The target was a bacterial PAS domain-containing protein.

Target sequence: MKNNEIYISLFQNNHSVMLVIHPDTGEIMDANDQACRYYGYSWEEMTNMTILDINTLTPEEVKQEMHKAKQELRNHFLFRHQLANGDIRDVEVYSGPIMFKGEKLLYTIVYDITERNRKEREREELIEKLEKALTEIRQLQGIIPICASCKQIRDDKGAWKQLEAYISEHSEAEFSHGICPDCATRLYPELRLNAPINTRATGMK

Starting binder sequence: GNSMDIKLPIKDPEKLKENREEVEKIIREVIAEQPTEDLPIEFSIEGNTIYLRGFNIKDQRQKALVKHIFFRIINRVMEKLE

Structure prediction before any mutation:
Amino acid sequence: MKNNEIYISLFQNNHSVMLVIHPDTGEIMDANDQACRYYGYSWEEMTNMTILDINTLTPEEVKQEMHKAKQELRNHFLFRHQLANGDIRDVEVYSGPIMFKGEKLLYTIVYDITERNRKEREREELIEKLEKALTEIRQLQGIIPICASCKQIRDDKGAWKQLEAYISEHSEAEFSHGICPDCATRLYPELRLNAPINTRATGMK
Amino acid sequence: GNSMDIKLPIKDPEKLKENREEVEKIIREVIAEQPTEDLPIEFSIEGNTIYLRGFNIKDQRQKALVKHIFFRIINRVMEKLE
């Protein structure tokens, strides 16, 4: 069996996205059927493109990722690829040398990790929201900077707010309003509102 | 589980015979260079043919990795035998 037949067999696997890329120019020299379906381009379109048409990372970012992968002893690169429809996908890229028709090229195997990354981002966002909510609860339990005169509360941005606004902004508490007995007695003395319930402790006058 | 197999027939049987121990060392080294995963890959050499097999492939990521390793083995072995 010729060497080209072995590479063709591995290349034509329908479950793996594979490209053959020129190492110096980035030209896509070949793409298997799965790659054409994945990226949304015909074979003719793909083989007239370069990897720069697909990889959204800048050359500097690619260099940084290649260095990072080496330092972390990874067998793949983490890139972002753009599909024909404009969608951006997170990918693991496995690449290495291949001899094709007497020329040294790069095989490239692409594995989409977009769903894995989306789930990780969702988990991180939920953790951040939980931590923020816990912090707000603790702020209500700690020392709250209050003006000694007007009793407004200073927020973390330096703005002075009414107590009701501060509490509503930093908790799920809601306010209802009424008049306490002392204020009711002071404001409406002629109405003879009920005397304090615990008259034994203070002695009524 | 799924498996992935290839046969790599060697054009020059005498070169394979002369270099058998080095070829086996190369294959074992490439398989061992997987720093974070224990992939079940085996090989045998019978006559002028090298057989490679990946076992218990569970998902598309492992399939991509096994293909990558196969490419690396083929490249290193053919470089040695040319």

All structures described here were predicted, and the effect of each mutation was inferred by comparing computed interfaces rather than measured.

## Arg61 to Lys

Mutating Arg61 to Lys, in the binder's second helix, was predicted to weaken binding greatly. The arginine had formed a salt bridge with the target's Glu92 and rested against Tyr111, despite the like charge of Arg116 nearby. The mutant could not be placed reliably on the target. Since lysine kept the charge, the arginine's reach and flat guanidinium group were probably what mattered. The starting sequence remained the working design.

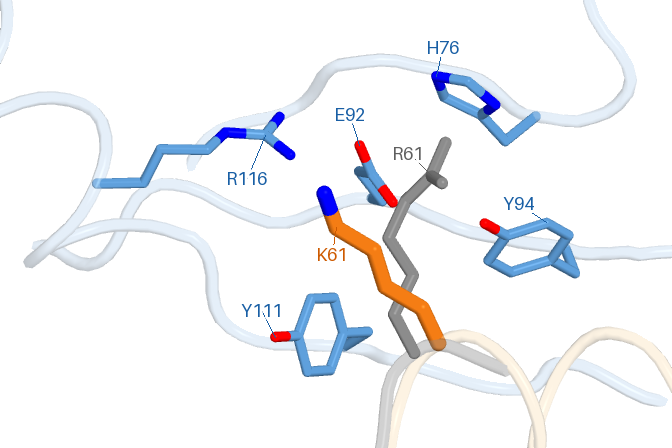
Binder Arg61 (old side chain, gray) to Lys (new, orange), with the mutant laid onto the earlier pose beside target Glu92, Tyr111 and Arg116 (blue). These views use one predicted model apiece and draw its polar contacts as dashes; the description keeps to bonds found in a majority of the models.

## Lys7 to Arg

Changing Lys7 to Arg, in the binder's first strand, left computed binding about the same. Both side chains only grazed the target's Ile6, so the position appeared too peripheral to distinguish between two positive residues. Lys7 was retained.

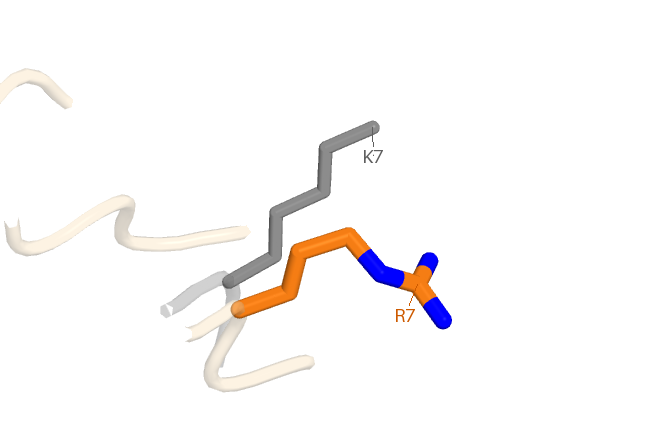
Binder Lys7 to Arg, with no target residue close enough to be drawn.

## Phe71 to Glu

The mutation of Phe71 to Glu, in the second helix, had no clear predicted effect. The phenylalanine had occupied a largely hydrophobic patch formed by the target's Tyr7, Leu10, Met18, Ile98, Tyr107 and Ile109. The mutant adopted a different pose, with Glu71 against the target's Ile127 and Leu130 and near the like charge of Glu131. The result therefore did not show that the original patch could accept a charge, and the mutation was not kept.

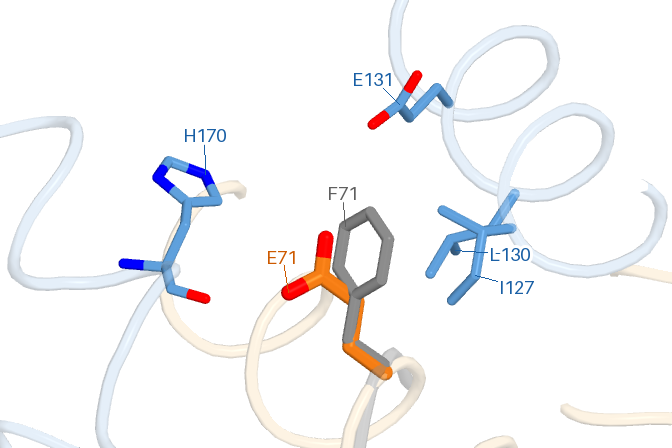
Binder Phe71 to Glu, with the old binder laid onto the new pose near target Ile127, Leu130 and Glu131.

## Asn75 to Tyr

Replacing the binder's Asn75 with Tyr, further along the second helix, was predicted to strengthen binding greatly. The asparagine had made hydrogen bonds to the target's Tyr7 and the backbone of Pro97. Tyrosine gave these up and lay across Pro97, Ile98 and Met99. Covering this nonpolar stretch of strand with a broad ring was probably worth more than the polar contacts it displaced. This mutant became the working design.

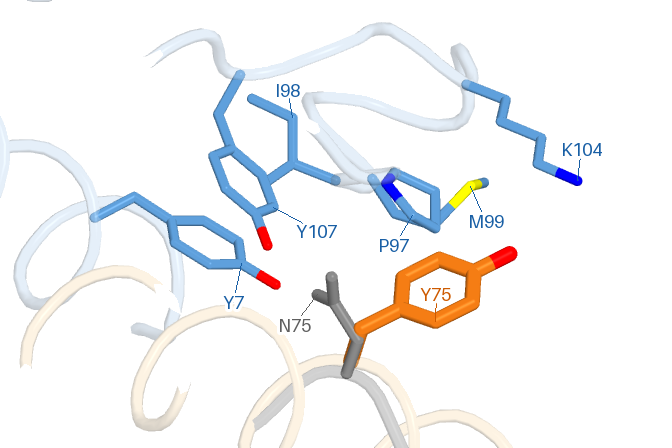
Binder Asn75 to Tyr, shown with target Tyr7, Pro97, Ile98, Met99 and Lys104.

## Phe71 to Leu

With Tyr75 in place, Phe71 to Leu was predicted to be tolerated. Leucine still met the target's Tyr7, Leu10 and Tyr107 but no longer reached Met18, Ile98 or Ile109, and the neighboring binder residue Phe70 lost contact with Leu10. A smaller hydrophobic group apparently filled enough of the patch, but it offered no advantage and Phe71 stayed.

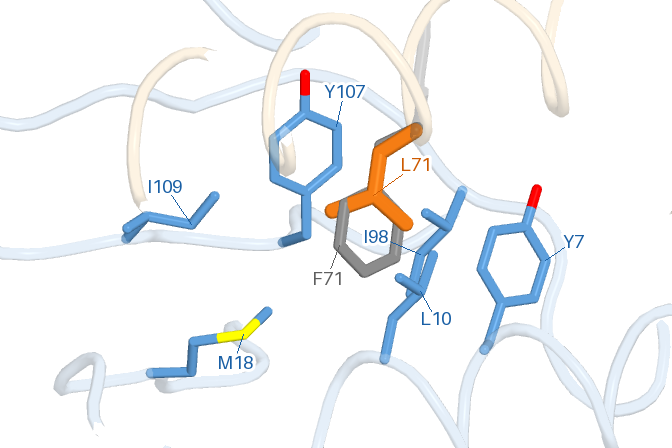
Binder Phe71 to Leu among target Tyr7, Leu10, Met18, Ile98, Tyr107 and Ile109.

## His68 to Thr

Computed binding went down sharply when His68, in the second helix, was mutated to Thr. The histidine had sat against the target's Tyr94 and Tyr107 and formed a hydrogen bond with the latter. No trustworthy pose emerged for the mutant. A short, branched threonine probably could not replace a ring that offered both a flat surface and a polar partner to these tyrosines. The mutation was discarded.

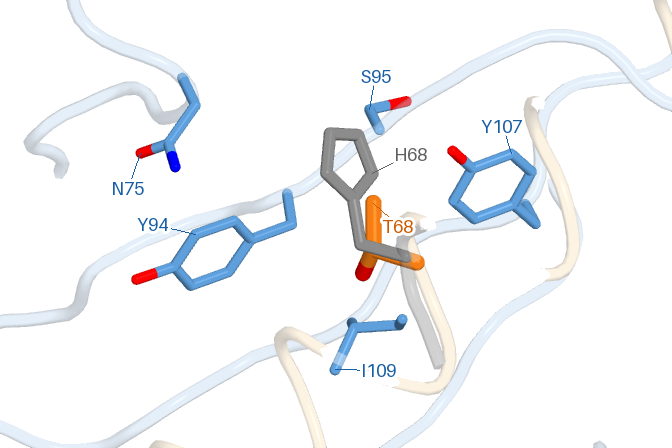
Binder His68 to Thr, with the mutant laid onto the earlier pose near target Tyr94, Tyr107 and Ile109.

## Gln60 to Ser

Shortening Gln60 to Ser, in the same helix, made little difference to predicted binding. In this model the glutamine only brushed the target's His15, Ser16 and Tyr111, and serine kept just a faint contact with Tyr111. There was apparently little to lose, and the working design kept Gln60.

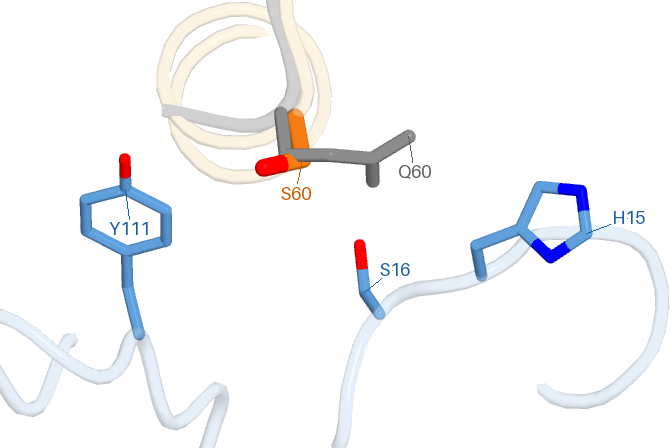
Binder Gln60 to Ser beside target His15, Ser16 and Tyr111.

## Lys63 to Glu

The charge reversal of Lys63 to Glu, also in the second helix, was computed to be favorable. Lysine had lain at the fringe of the target's His15 and Ser16. Glutamate approached this loop just as lightly, now including Asn14, while the binder's Leu65 lost contact with the target's Tyr94. These contacts did not explain the gain, although a negative charge may have suited the loop's hydrogen-bond donors better than a positive one. Glu63 joined Tyr75 in the working design.

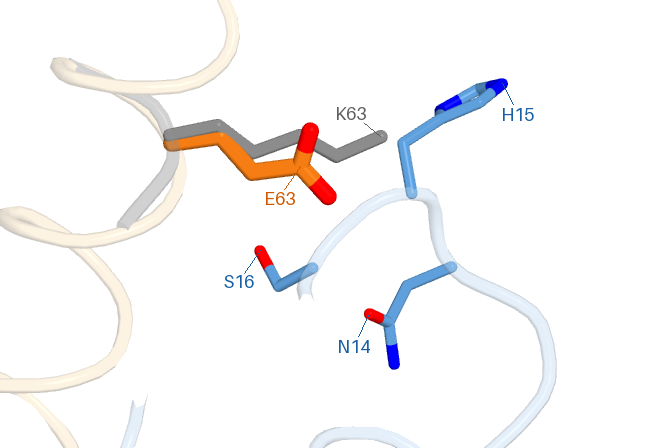
Binder Lys63 to Glu next to target Asn14, His15 and Ser16.

## Phe71 to Leu, with Glu63

In the updated working design, Phe71 to Leu had an essentially neutral predicted effect. Leucine held on to the target's Leu10 and Tyr107 while giving up Met18 and Ile98, and the binder's Phe70 again parted from Leu10. The agreement between the two backgrounds suggested that an aromatic ring was not essential here. Phe71 was nevertheless retained.

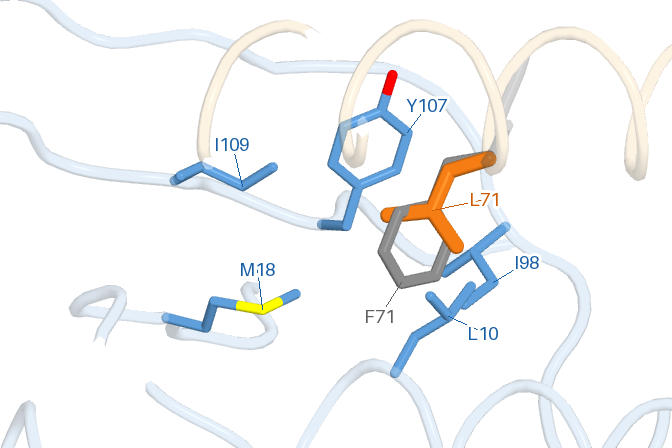
Binder Phe71 to Leu in the Glu63 background, with target Leu10, Met18, Ile98 and Tyr107.

## Glu63 to Asp

Exchanging Glu63 for Asp left predicted binding much as it was. Aspartate engaged the loop more closely, contacting the target's His15 and forming a hydrogen bond with Ser16. Elsewhere, the binder's Met4, Leu65 and Lys67 gained contacts, while Gln34 and His68 lost some. The similar results for the two acids suggested that charge mattered more than length or any particular contact. Glu63 stayed.

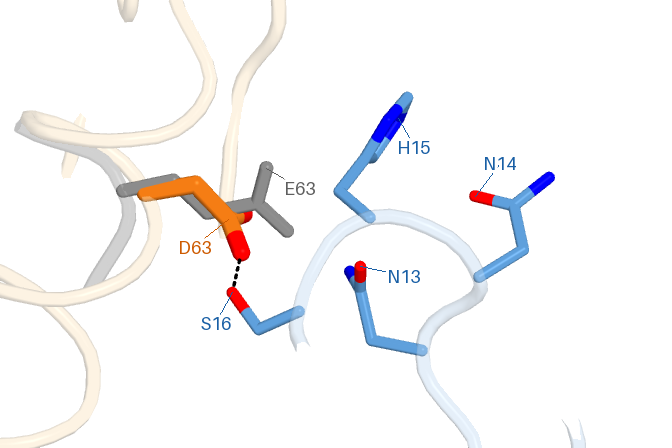
Binder Glu63 to Asp beside target Asn13, Asn14, His15 and Ser16.

## Ile6 to Thr

Mutation of the binder's Ile6 to Thr, in the first strand, was predicted to be tolerated. Both residues leaned on the target's Leu10. Threonine shares isoleucine's branched shape and keeps a methyl group, which may have been enough for this contact. The mutation was not carried forward.

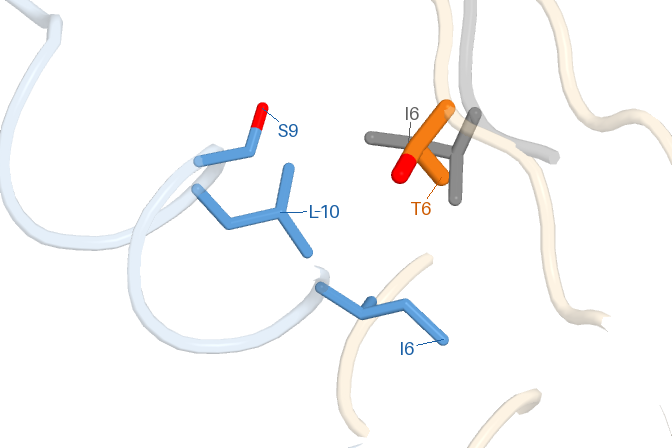
Binder Ile6 to Thr, shown with target Ile6, Ser9 and Leu10.

## Leu8 to His

For Leu8 to His, in the same strand, the predicted effect was negative. Histidine still touched the target's Ile6, as leucine had, but a polar ring was probably a poorer partner for that aliphatic side chain. The binder's Lys67 also lost its hydrogen bond to the backbone of the target's Leu10, although this may have been incidental. The working design kept Leu8.

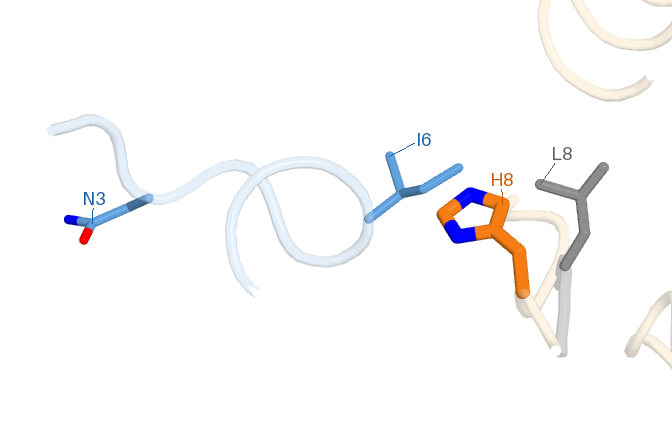
Binder Leu8 to His near target Asn3 and Ile6.

## Met78 to Leu

Computed binding hardly moved when Met78, late in the second helix, became Leu. Methionine had just reached the target's Asn3, whereas leucine made firmer contact, and the binder's Gln34 settled against the target's Asn75. Bringing a nonpolar group closer to a polar loop residue seemed to offer little, and Met78 remained.

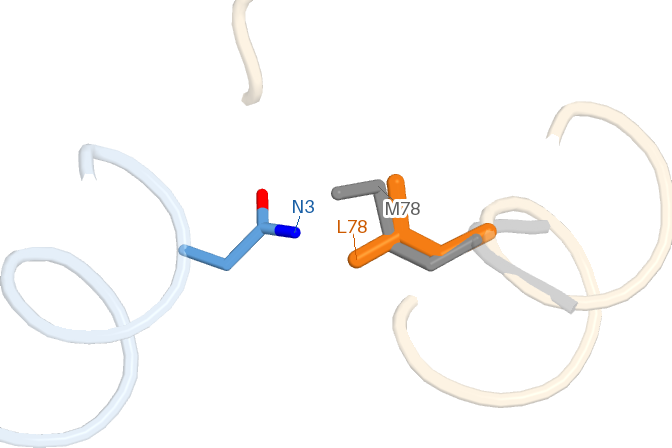
Binder Met78 to Leu next to target Asn3.

## Tyr75 to Leu

The substitution of Tyr75 to Leu was predicted to weaken binding. In the working design, tyrosine covered the target's Pro97, Ile98 and Met99 and formed a hydrogen bond with Lys104. Leucine reached only Pro97, and new contacts from the binder's Glu63, Leu65 and Phe71 did not compensate. Since both asparagine and leucine fared worse than tyrosine, the site appeared to need more than polarity or hydrophobicity alone. The contributions of the ring and its hydroxyl could not be separated. Tyr75 was kept.

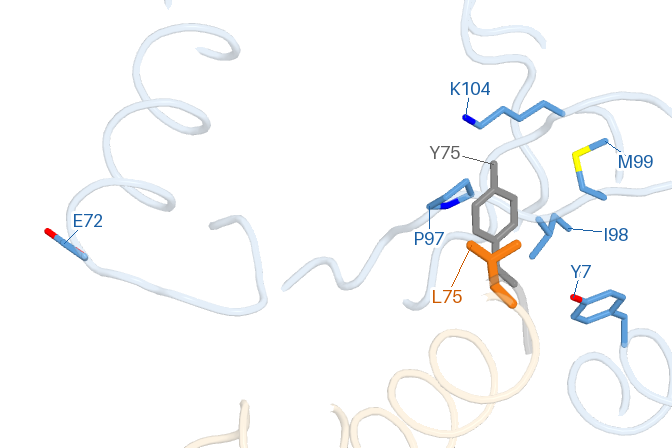
Binder Tyr75 to Leu, shown with target Pro97, Ile98, Met99 and Lys104.

## Lys67 to Ala

Truncating Lys67 to Ala, in the second helix, produced no appreciable change in predicted binding. Lysine had donated a hydrogen bond to the backbone of the target's Leu10 and lain along Asn14 and Ser16, whereas alanine only skimmed the surface. The binder's Met4 and Glu63 gained contacts with the target's Leu10 and His15, respectively, while Gln34 and the backbone of His68 lost hydrogen bonds. The lysine's interactions thus seemed replaceable, but alanine was not adopted.

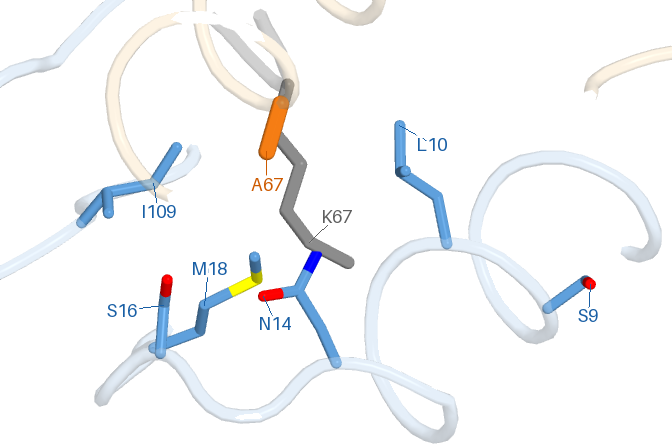
Binder Lys67 to Ala among target Leu10, Asn14, Ser16, Met18 and Ile109.

## Lys67 to Met

Lys67 to Met was predicted to be tolerated. Methionine traded the lysine's contacts with the polar loop and its hydrogen bond for nonpolar contacts with the target's Leu10 and Met18. The binder's Glu63, Leu65 and Phe71 gained contacts, and the same Gln34 and His68 hydrogen bonds disappeared. The added hydrophobic surface brought no evident net benefit, so Lys67 stayed.

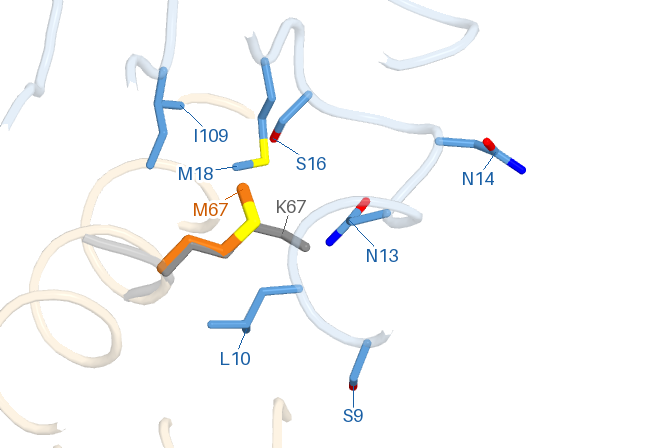
Binder Lys67 to Met, shown with target Leu10, Asn14, Ser16 and Met18.

## Lys67 to Ser

With Lys67 mutated to Ser, computed binding was about level with the working design. Serine formed a hydrogen bond with the target's Asn14 in place of the lysine's bond to Leu10. The binder's Glu63 and Leu65 gained contacts, while Gln34 and the His68 backbone again lost their hydrogen bonds. Long, short, polar and nonpolar residues had all performed alike here, perhaps because the position lay between a polar loop and a hydrophobic patch. The working design was left unchanged.

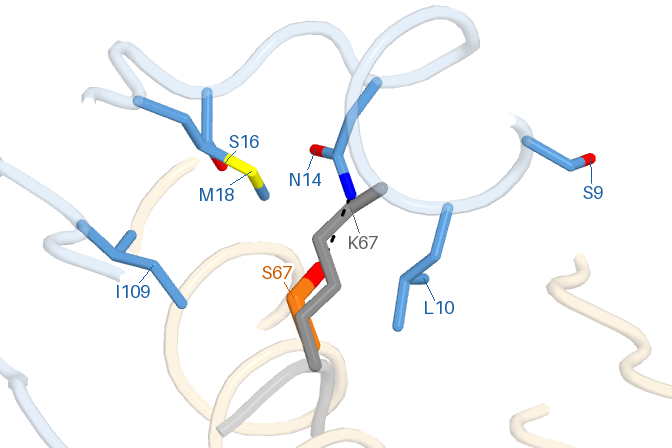
Binder Lys67 to Ser beside target Leu10, Asn14, Ser16 and Met18.

## The resulting design

The best design carried two mutations, Asn75 to Tyr and Lys63 to Glu. It was predicted to bind far more strongly than the starting binder, and its interface was modelled with confidence.

Final binder sequence: GNSMDIKLPIKDPEKLKENREEVEKIIREVIAEQPTEDLPIEFSIEGNTIYLRGFNIKDQRQEALVKHIFFRIIYRVMEKLE

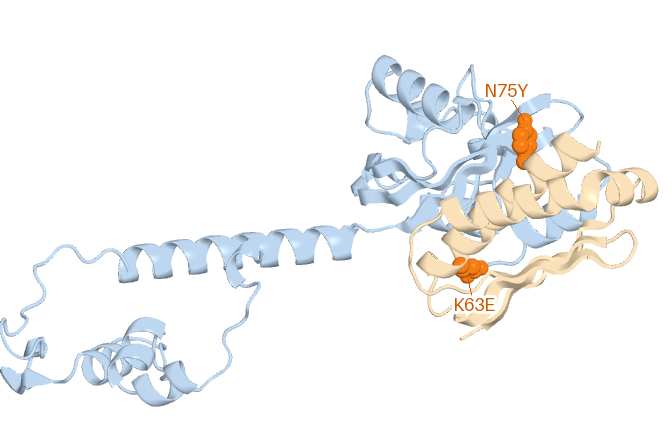
The whole final complex, with the target pale blue, the binder pale orange and the side chains that differ from the start as orange spheres.

The predictions favored a binder whose second helix presented three particular side chains to the target's strands. These were arginine at position 61, paired with the target's Glu92 and against Tyr111; histidine at 68, against Tyr94 and Tyr107; and tyrosine at 75, spanning Pro97 to Met99 and reaching Lys104. An acidic residue was preferred at binder position 63, beside the target's loop from Asn14 to Ser16, and a nonpolar leucine at position 8, against the target's Ile6. Position 71 accepted either phenylalanine or leucine in the patch around the target's Leu10 and Tyr107, whereas binder positions 6, 7, 60, 67 and 78 were indifferent to the substitutions tried.

The predictions argued against lysine at 61 or 63, threonine at 68, the smaller asparagine or leucine at 75, and histidine at 8. Glutamate at 71 also warranted caution, because its unchanged predicted binding came with a different pose.